# An antibody Fv against a putative Se/S carrier protein

A site that mixes exposed backbone, charged side chains and nonpolar patches poses a chemical problem. Covering the nonpolar surface is favorable, but any polar group buried with it needs a partner to replace water. Our target, a putative Se/S carrier protein-like domain-containing protein from Enterobacterales, presents such a mixture across its strands and loops.

Target sequence: MNIRYLFLFHTPLGAVLLKKALAQRQIMFRVFDAPRQLTAECGVAVSFNLPHDDCFQPFLNQDVSAVYRLDNESFPVLMWRDEQ

Starting Fv: VH: QVQLVESGGGVVRPGRSLRLSCAASGFTFSSYEMNWVRQAPGKGLEWVAYIYGNGFLKYYRDSVKGRFTISRDDSKNTLYLQMNSLRTEDTAVYYCARVMQPEDPDDTSDYGMDVWGLGTTVTVSS VL: DIVMTQSPLSLSVTPGEPASISCRSSQSLLVDDDGNQLDWYLQKPGHSPQLLIYLASKRASGVPDRFSGSGSGTEYTLKISRVEAEDVGVYYCMQHLQMPDTFGQGTKLEIK

Structure prediction before any mutation:
Amino acid sequence: MNIRYLFLFHTPLGAVLLKKALAQRQIMFRVFDAPRQLTAECGVAVSFNLPHDDCFQPFLNQDVSAVYRLDNESFPVLMWRDEQ
Amino acid sequence: QVQLVESGGGVVRPGRSLRLSCAASGFTFSSYEMNWVRQAPGKGLEWVAYIYGNGFLKYYRDSVKGRFTISRDDSKNTLYLQMNSLRTEDTAVYYCARVMQPEDPDDTSDYGMDVWGLGTTVTVSS
Amino acid sequence: DIVMTQSPLSLSVTPGEPASISCRSSQSLLVDDDGNQLDWYLQKPGHSPQLLIYLASKRASGVPDRFSGSGSGTEYTLKISRVEAEDVGVYYCMQHLQMPDTFGQGTKLEIK
Repeated sequence: MNIRYLFLFHTPLGAVLLKKALAQRQIMFRVFDAPRQLTAECGVAVSFNLPHDDCFQPFLNQDVSAVYRLDNESFPVLMWRDEQ
Repeated sequence: QVQLVESGGGVVRPGRSLRLSCAASGFTFSSYEMNWVRQAPGKGLEWVAYIYGNGFLKYYRDSVKGRFTISRDDSKNTLYLQMNSLRTEDTAVYYCARVMQPEDPDDTSDYGMDVWGLGTTVTVSS
Repeated sequence: DIVMTQSPLSLSVTPGEPASISCRSSQSLLVDDDGNQLDWYLQKPGHSPQLLIYLASKRASGVPDRFSGSGSGTEYTLKISRVEAEDVGVYYCMQHLQMPDTFGQGTKLEIK
């Protein structure tokens, strides 16, 4: 079962780095405008799926501000937030 | 058996509102991302709006942002498009479309629109 | 926004002959070596669009094997090996890598 993640960033650099990391691992992704309900920072978000047993932490970089798990039946679940 | 049927189109003057509905049947509606796509007379296809499964994430083309609102009611298996402050350039046939879901739960691919409705016509004229 | 440019915009084909439609994106749609987020749709006269090809090269359910898609990066092609009368309509490519989703202008296929 796949888990869908939404990554948010402090700056567009974080999105560029994430897209590169996903491409190197041949993981499909989609680029969205960042939801203003979740952030006032960078206006770009990146979404992708991972297999249930895979962790999202290897995809963190210095400019990731938050990671949410998307769900069809509930609001996004905060999985990780940059403390500074 | 999978079907999408739009309704609520009509002829209105600029500045007025319409609400489009898209009735879904034959599949688990709440599991599917949905789009509205429109086609002006004699023109090509143009994406309008997108909604994620639970309705939290919504996106709009720039020309309708602030005027149109996509929503869904999963208890009624219905997708909506509220169109406010209508303009003549909004004249089009409006389709709802379902984003394809993988059959294999381990498939992480992102897909296009596999089921389209019949369309409902919106005409905005003076 | 990613701009999708189709060529030709109109195509007239003798039945039984091949047809080829190209689509160019202003940015790469390739996620490294796999996963081209490019679809092809057919809109027959008087009908709603229908999905033909997804992920650049995979045929949707019920689509005849005379339709094939290929390409990578910024260049994509839809081929019909032997055009039939029911293939008449307007063909659209679409990308869904980056919001907003965008379509090409359409290619009208007619029978000579």

All structures and binding outcomes here are predictions, with no measured affinities behind them. HC and LC mark the binder's heavy and light chains, each numbered sequentially, and CDRs are their binding loops. Every candidate is made from and compared with the reference, the best design so far.

## Contacts from CDR-L1, CDR-H3 and CDR-H2

LC p.Asp32Asn leaves predicted affinity about the same. In CDR-L1, both side chains rest against target Gln26, and the asparagine adds a hydrogen bond to its backbone. That bond may merely replace one to water. The starting design remains the reference.

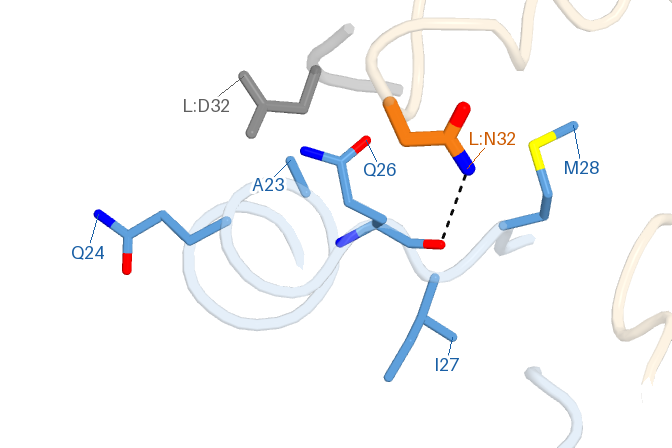
LC p.Asp32Asn near target Gln26, Ile27 and Met28, with the old side chain gray, the new one orange and target residues blue. Each close-up shows one of several predicted models, with close polar atoms joined by dashes; only those that persist from model to model count as bonds in the text.

With HC p.Asp110Gly, predicted binding is essentially unchanged. CDR-H3 gives up a salt bridge to target Arg30, and HC Thr108 loses contact with target Asn49, but HC Tyr111 now lies against that arginine. The salt bridge seems replaceable, though the mutation is not kept.

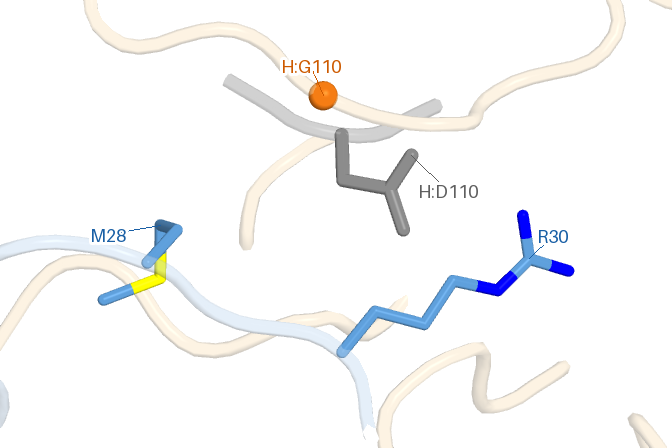
HC p.Asp110Gly beside target Met28 and Arg30.

For HC p.Phe56Arg / LC p.Asp32Ser, predicted affinity decreases. The CDR-H2 phenylalanine covers target Gln37, Leu38, Phe75 and Pro76, whereas arginine only grazes the first of these. HC Asn54 also loses its hydrogen bond to target Asp71. Since LC Ser32 still meets target Gln26, lost aromatic packing is the likelier cause, but neither mutation is tested alone.

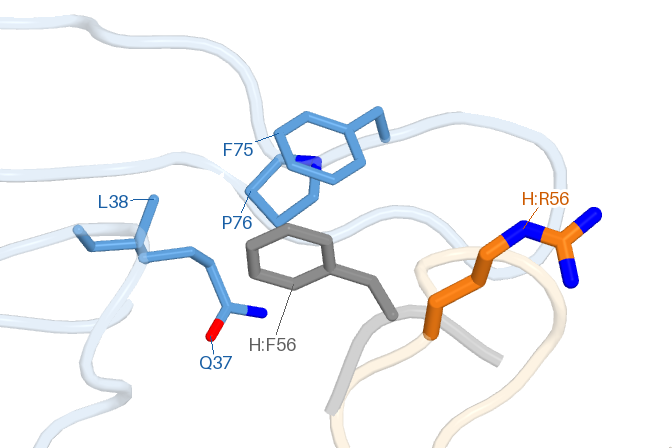
HC p.Phe56Arg with target Gln37, Leu38, Phe75 and Pro76.

## The target's strand edge and flanking loops

LC p.His96Asp makes little difference to predicted binding. This CDR-L3 residue hydrogen bonds to target Arg30 through its own backbone, which either amino acid can supply. Histidine stays.

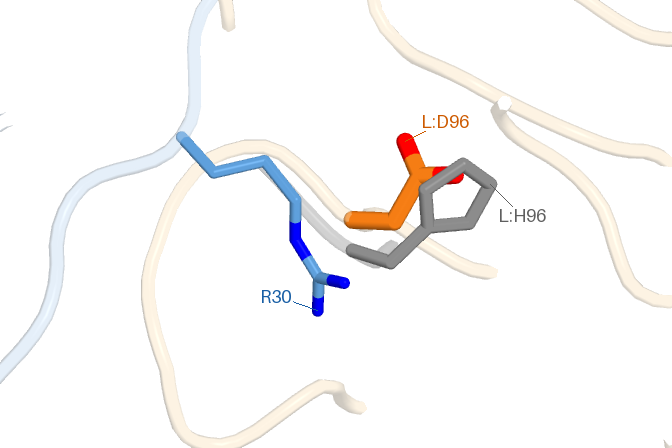
LC p.His96Asp next to target Arg30.

HC p.Asn54Asp / HC p.Thr108Asn weakens predicted binding. In the reference, the CDR-H2 asparagine hydrogen bonds to the backbone of target Asp71, Asn72 and Ser74, while the CDR-H3 threonine sits against target Asn49 and Pro51. The candidate cannot be placed reliably on the target, so its contacts cannot tell us which mutation matters.

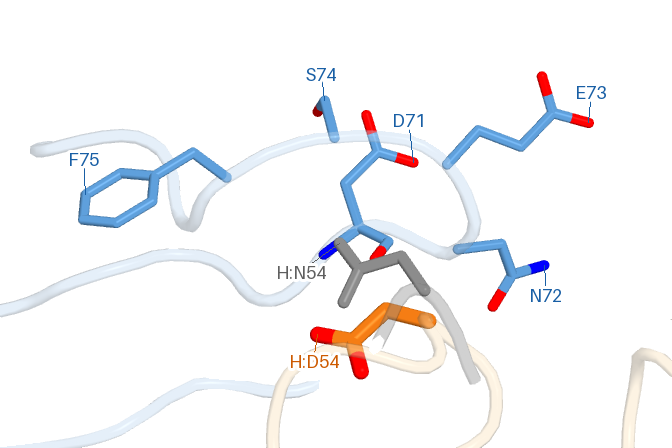
HC p.Asn54Asp by the target loop from Asp71 to Phe75.

With LC p.Asp34His / LC p.Met99Glu, predicted affinity decreases sharply. The CDR-L1 aspartate only brushes target Gln26, but the CDR-L3 methionine pairs backbone to backbone with target Val31 and leans on target Phe32. No dependable model of the new complex emerges. Burying a carboxylate against an aromatic ring is plausibly costly, although the histidine may contribute.

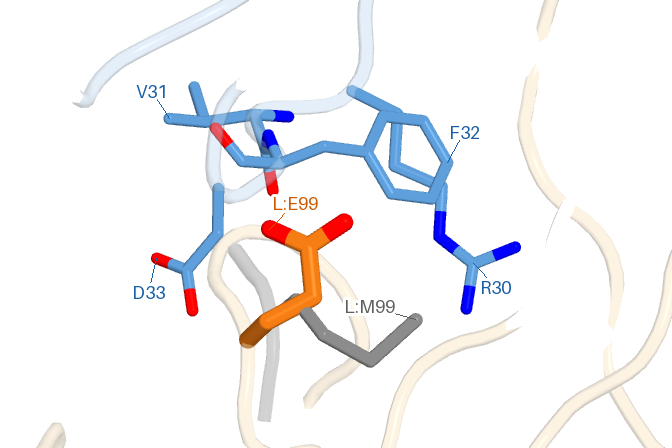
LC p.Met99Glu, overlaid on the reference pose, along target Arg30 to Asp33.

HC p.Gly53Pro increases predicted affinity. Glycine at this CDR-H2 position hardly reaches target Asn72, whereas the proline ring settles against it. Elsewhere, the backbone of HC Thr108 gains a hydrogen bond to target Asn49. Proline also restricts backbone rotation, which may hold the loop in a suitable shape. This candidate becomes the reference.

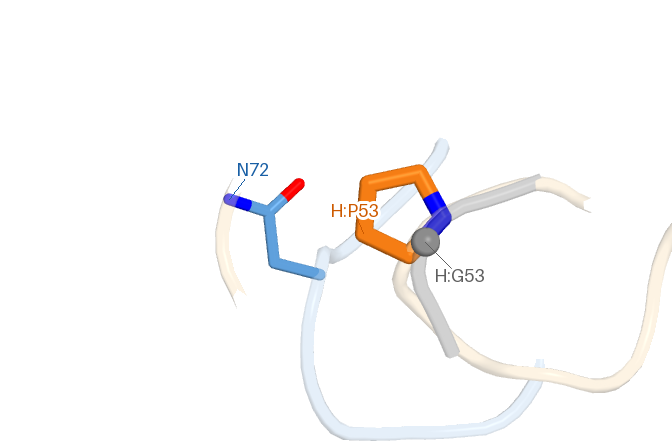
HC p.Gly53Pro beside target Asn72.

For LC p.Gln37Met, predicted binding is weaker. The CDR-L1 glutamine hydrogen bonds to the backbone of target Phe29, and methionine trades this for contact with target Met28. HC Leu57 also parts from target Leu70. In these surroundings, the new packing apparently fails to repay the losses.

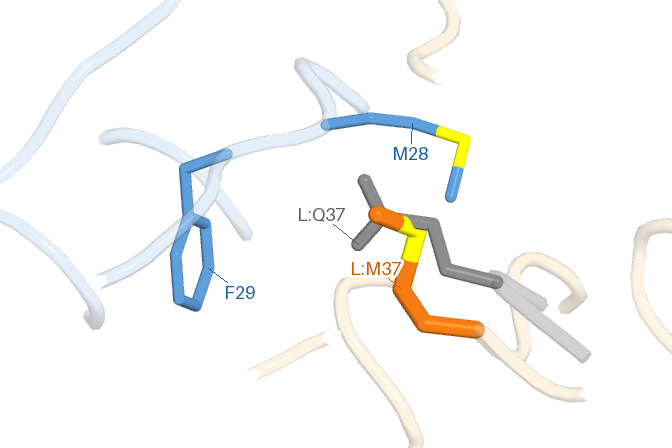
LC p.Gln37Met with target Met28 and Phe29.

LC p.Gln98Glu holds predicted affinity roughly level and is not kept. Both residues contact target Val31 from CDR-L3. Their shapes are similar, and the added charge appears tolerable here.

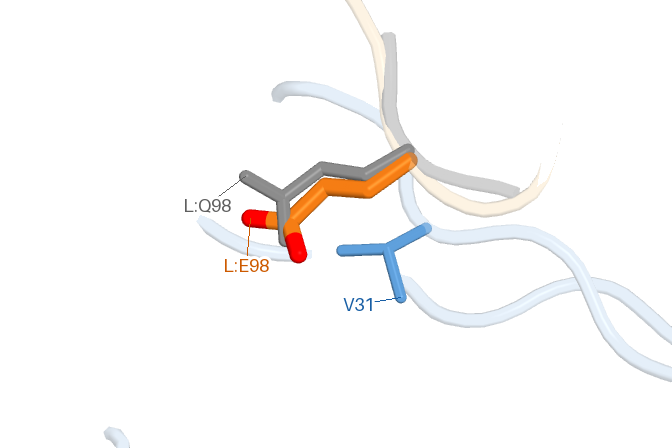
LC p.Gln98Glu next to target Val31.

## The CDR-H2 tyrosines and CDR-L1

HC p.Tyr52Phe has no appreciable effect on predicted binding. Either ring lies against target Arg4 and Leu70, suggesting that the hydroxyl adds little. The reference keeps tyrosine.

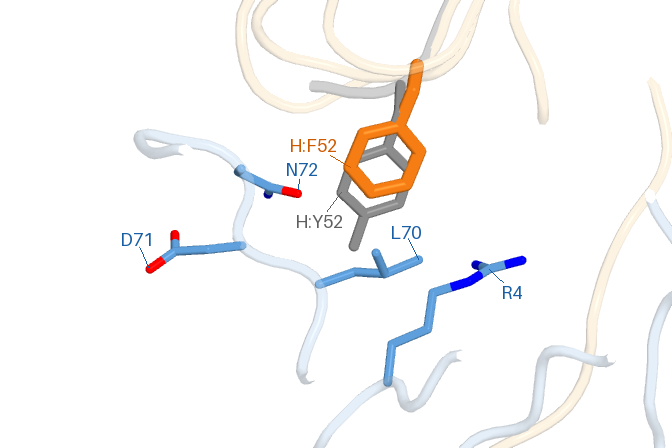
HC p.Tyr52Phe near target Arg4 and Leu70.

With LC p.Asp33Tyr, predicted affinity decreases. The CDR-L1 aspartate hydrogen bonds to target Gln26, while the bulkier tyrosine meets target Pro51 in a shifted complex. HC Leu57 and HC Asp106 gain contacts, but HC Glu33 loses its salt bridge to target Arg30, and HC Asn54 loses interactions with target Asp71 and Asn72. One local change can seemingly disturb the other chain's fit.

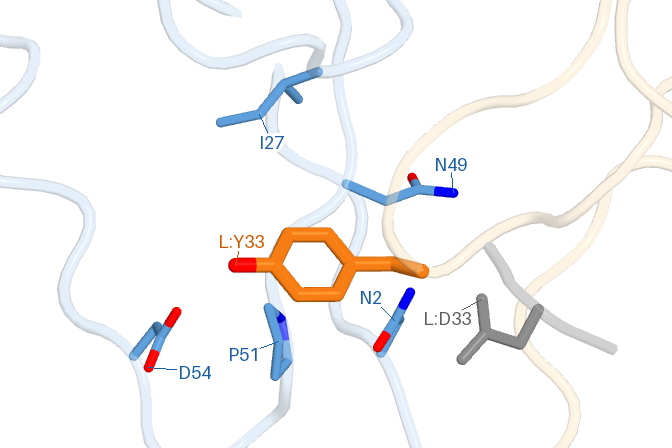
LC p.Asp33Tyr near target Ile27, Asn49 and Pro51, with the old binder overlaid on the new pose.

HC p.Tyr59Val makes predicted binding much weaker. The tyrosine spans target Phe32 and Asp33 and hydrogen bonds to the latter's backbone. Valine is short and has no hydroxyl, so it probably fills neither role, although the candidate's placement is too uncertain to confirm this.

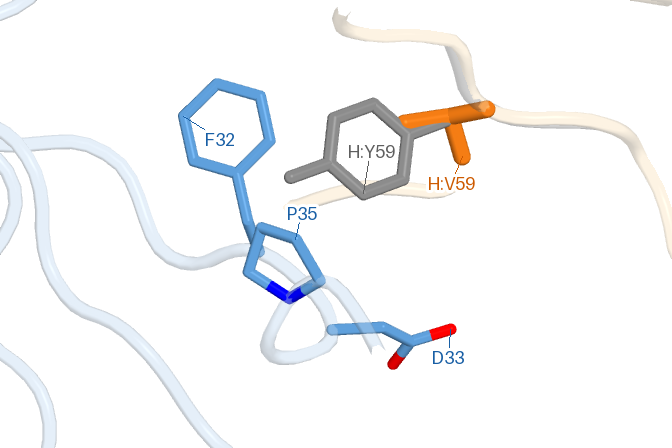
HC p.Tyr59Val, overlaid on the reference pose, with target Phe32, Asp33 and Pro35.

## The surface around target Met28

For HC p.Asp110Ile / LC p.Gln37Met, predicted affinity increases greatly. In the current reference, the CDR-H3 aspartate forms a salt bridge with target Arg4, and the CDR-L1 glutamine bonds to the backbone of target Phe29. Now isoleucine covers target Met28, Phe29 and Arg30, and methionine joins it on the first two.

Recall that the same methionine alone weakens predicted binding. It may suit a nonpolar neighbor on this patch better than a charged one. Isoleucine is not tested alone, however, so we cannot tell whether it needs the methionine. Both mutations enter the reference.

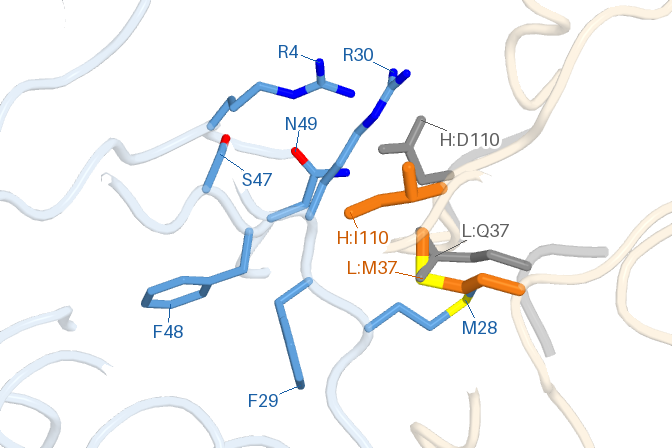
HC p.Asp110Ile / LC p.Gln37Met with target Arg4, Met28, Phe29 and Arg30.

LC p.Asp32Thr gives stronger predicted binding. Where aspartate touches only target Gln26, threonine also reaches target Ile27 and Met28, and LC Asp33 engages that glutamine more closely. CDR-H2 gains some contact and loses some. Asparagine also removes the charge, without benefit in the starting design, so threonine's branched shape and methyl group may be what helps. The mutation is carried forward.

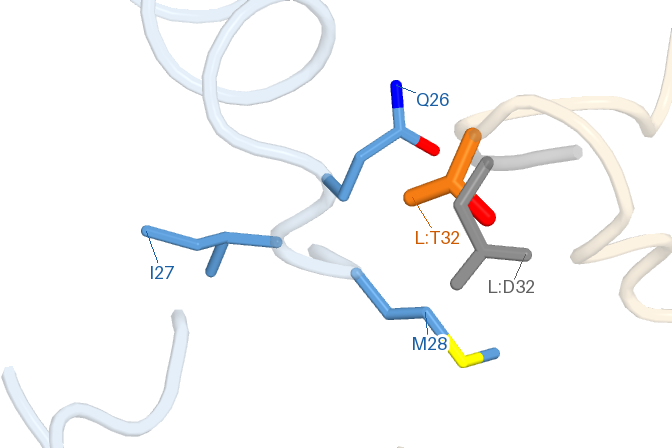
LC p.Asp32Thr beside target Gln26, Ile27 and Met28.

## Heavy-chain contacts with target loops

With HC p.Asp106Tyr, predicted affinity stays about where it is. This CDR-H3 position exchanges a glancing contact with target Asn2 for packing against target Pro51. The contacts do not explain why this brings no gain, and aspartate stays.

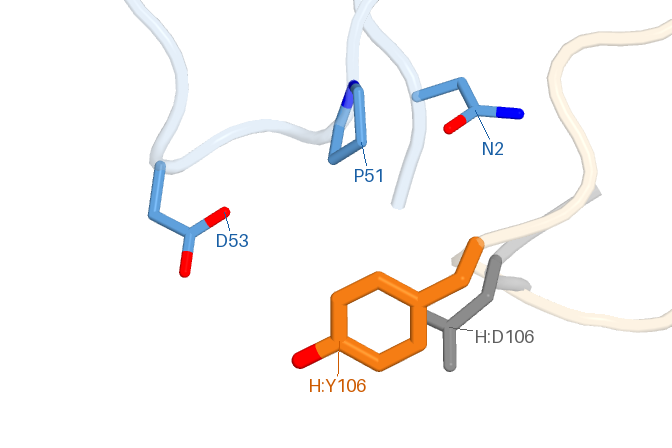
HC p.Asp106Tyr near target Asn2, Pro51 and Asp53.

HC p.Asn54Asp leaves predicted binding much the same and is not kept. Hydrogen bonds to the backbone of target Asn72 and Ser74 give way to marginal contacts, and HC Phe56 loses its backbone hydrogen bond to target Gln37. This tolerance points to HC p.Thr108Asn, or the combination, as the cause of the earlier pair's decline, though the reference has since changed.

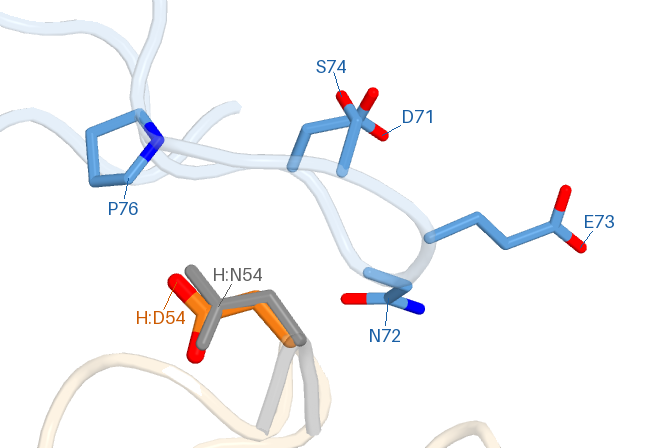
HC p.Asn54Asp with target Asp71, Asn72, Ser74 and Pro76.

## The whole interface

The best design carries HC p.Gly53Pro / HC p.Asp110Ile / LC p.Asp32Thr / LC p.Gln37Met. Its predicted binding is far stronger than that of the start, and its interface is modelled with confidence.

Final Fv: VH: QVQLVESGGGVVRPGRSLRLSCAASGFTFSSYEMNWVRQAPGKGLEWVAYIYPNGFLKYYRDSVKGRFTISRDDSKNTLYLQMNSLRTEDTAVYYCARVMQPEDPDDTSIYGMDVWGLGTTVTVSS VL: DIVMTQSPLSLSVTPGEPASISCRSSQSLLVTDDGNMLDWYLQKPGHSPQLLIYLASKRASGVPDRFSGSGSGTEYTLKISRVEAEDVGVYYCMQHLQMPDTFGQGTKLEIK

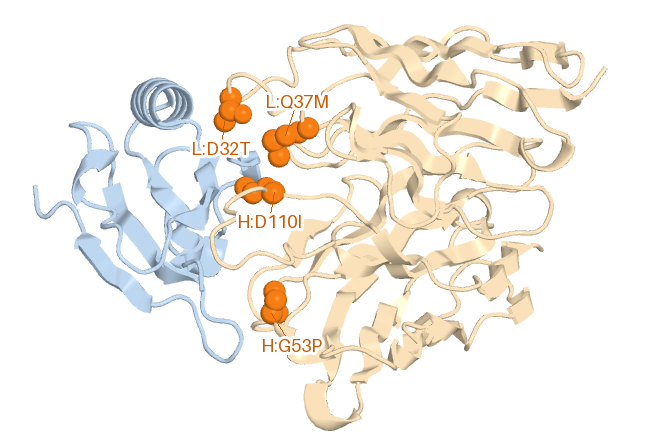
The final complex, with the target pale blue, the binder pale orange and side chains that differ from the start as orange spheres.

The predictions favor nonpolar cover over target Met28 and Phe29, supplied together by HC Ile110 and LC Met37, with a small branched threonine nearby at LC position 32. They also favor proline at HC position 53, against target Asn72. Along the strand edge, LC Leu97 and LC Met99 pair with the backbone of target Val31, while the acidic HC Glu33 and LC Asp101 meet target Arg4 and Arg30, respectively.

They favor keeping tyrosine at HC position 59 and, less certainly because the evidence comes from paired mutations, HC Phe56, HC Thr108 and LC Met99. Changes to avoid are shrinking HC Tyr59 to valine, putting a bulky ring at LC position 33, introducing LC Met37 while HC Asp110 remains, and probably placing charge at HC position 56 or LC position 99.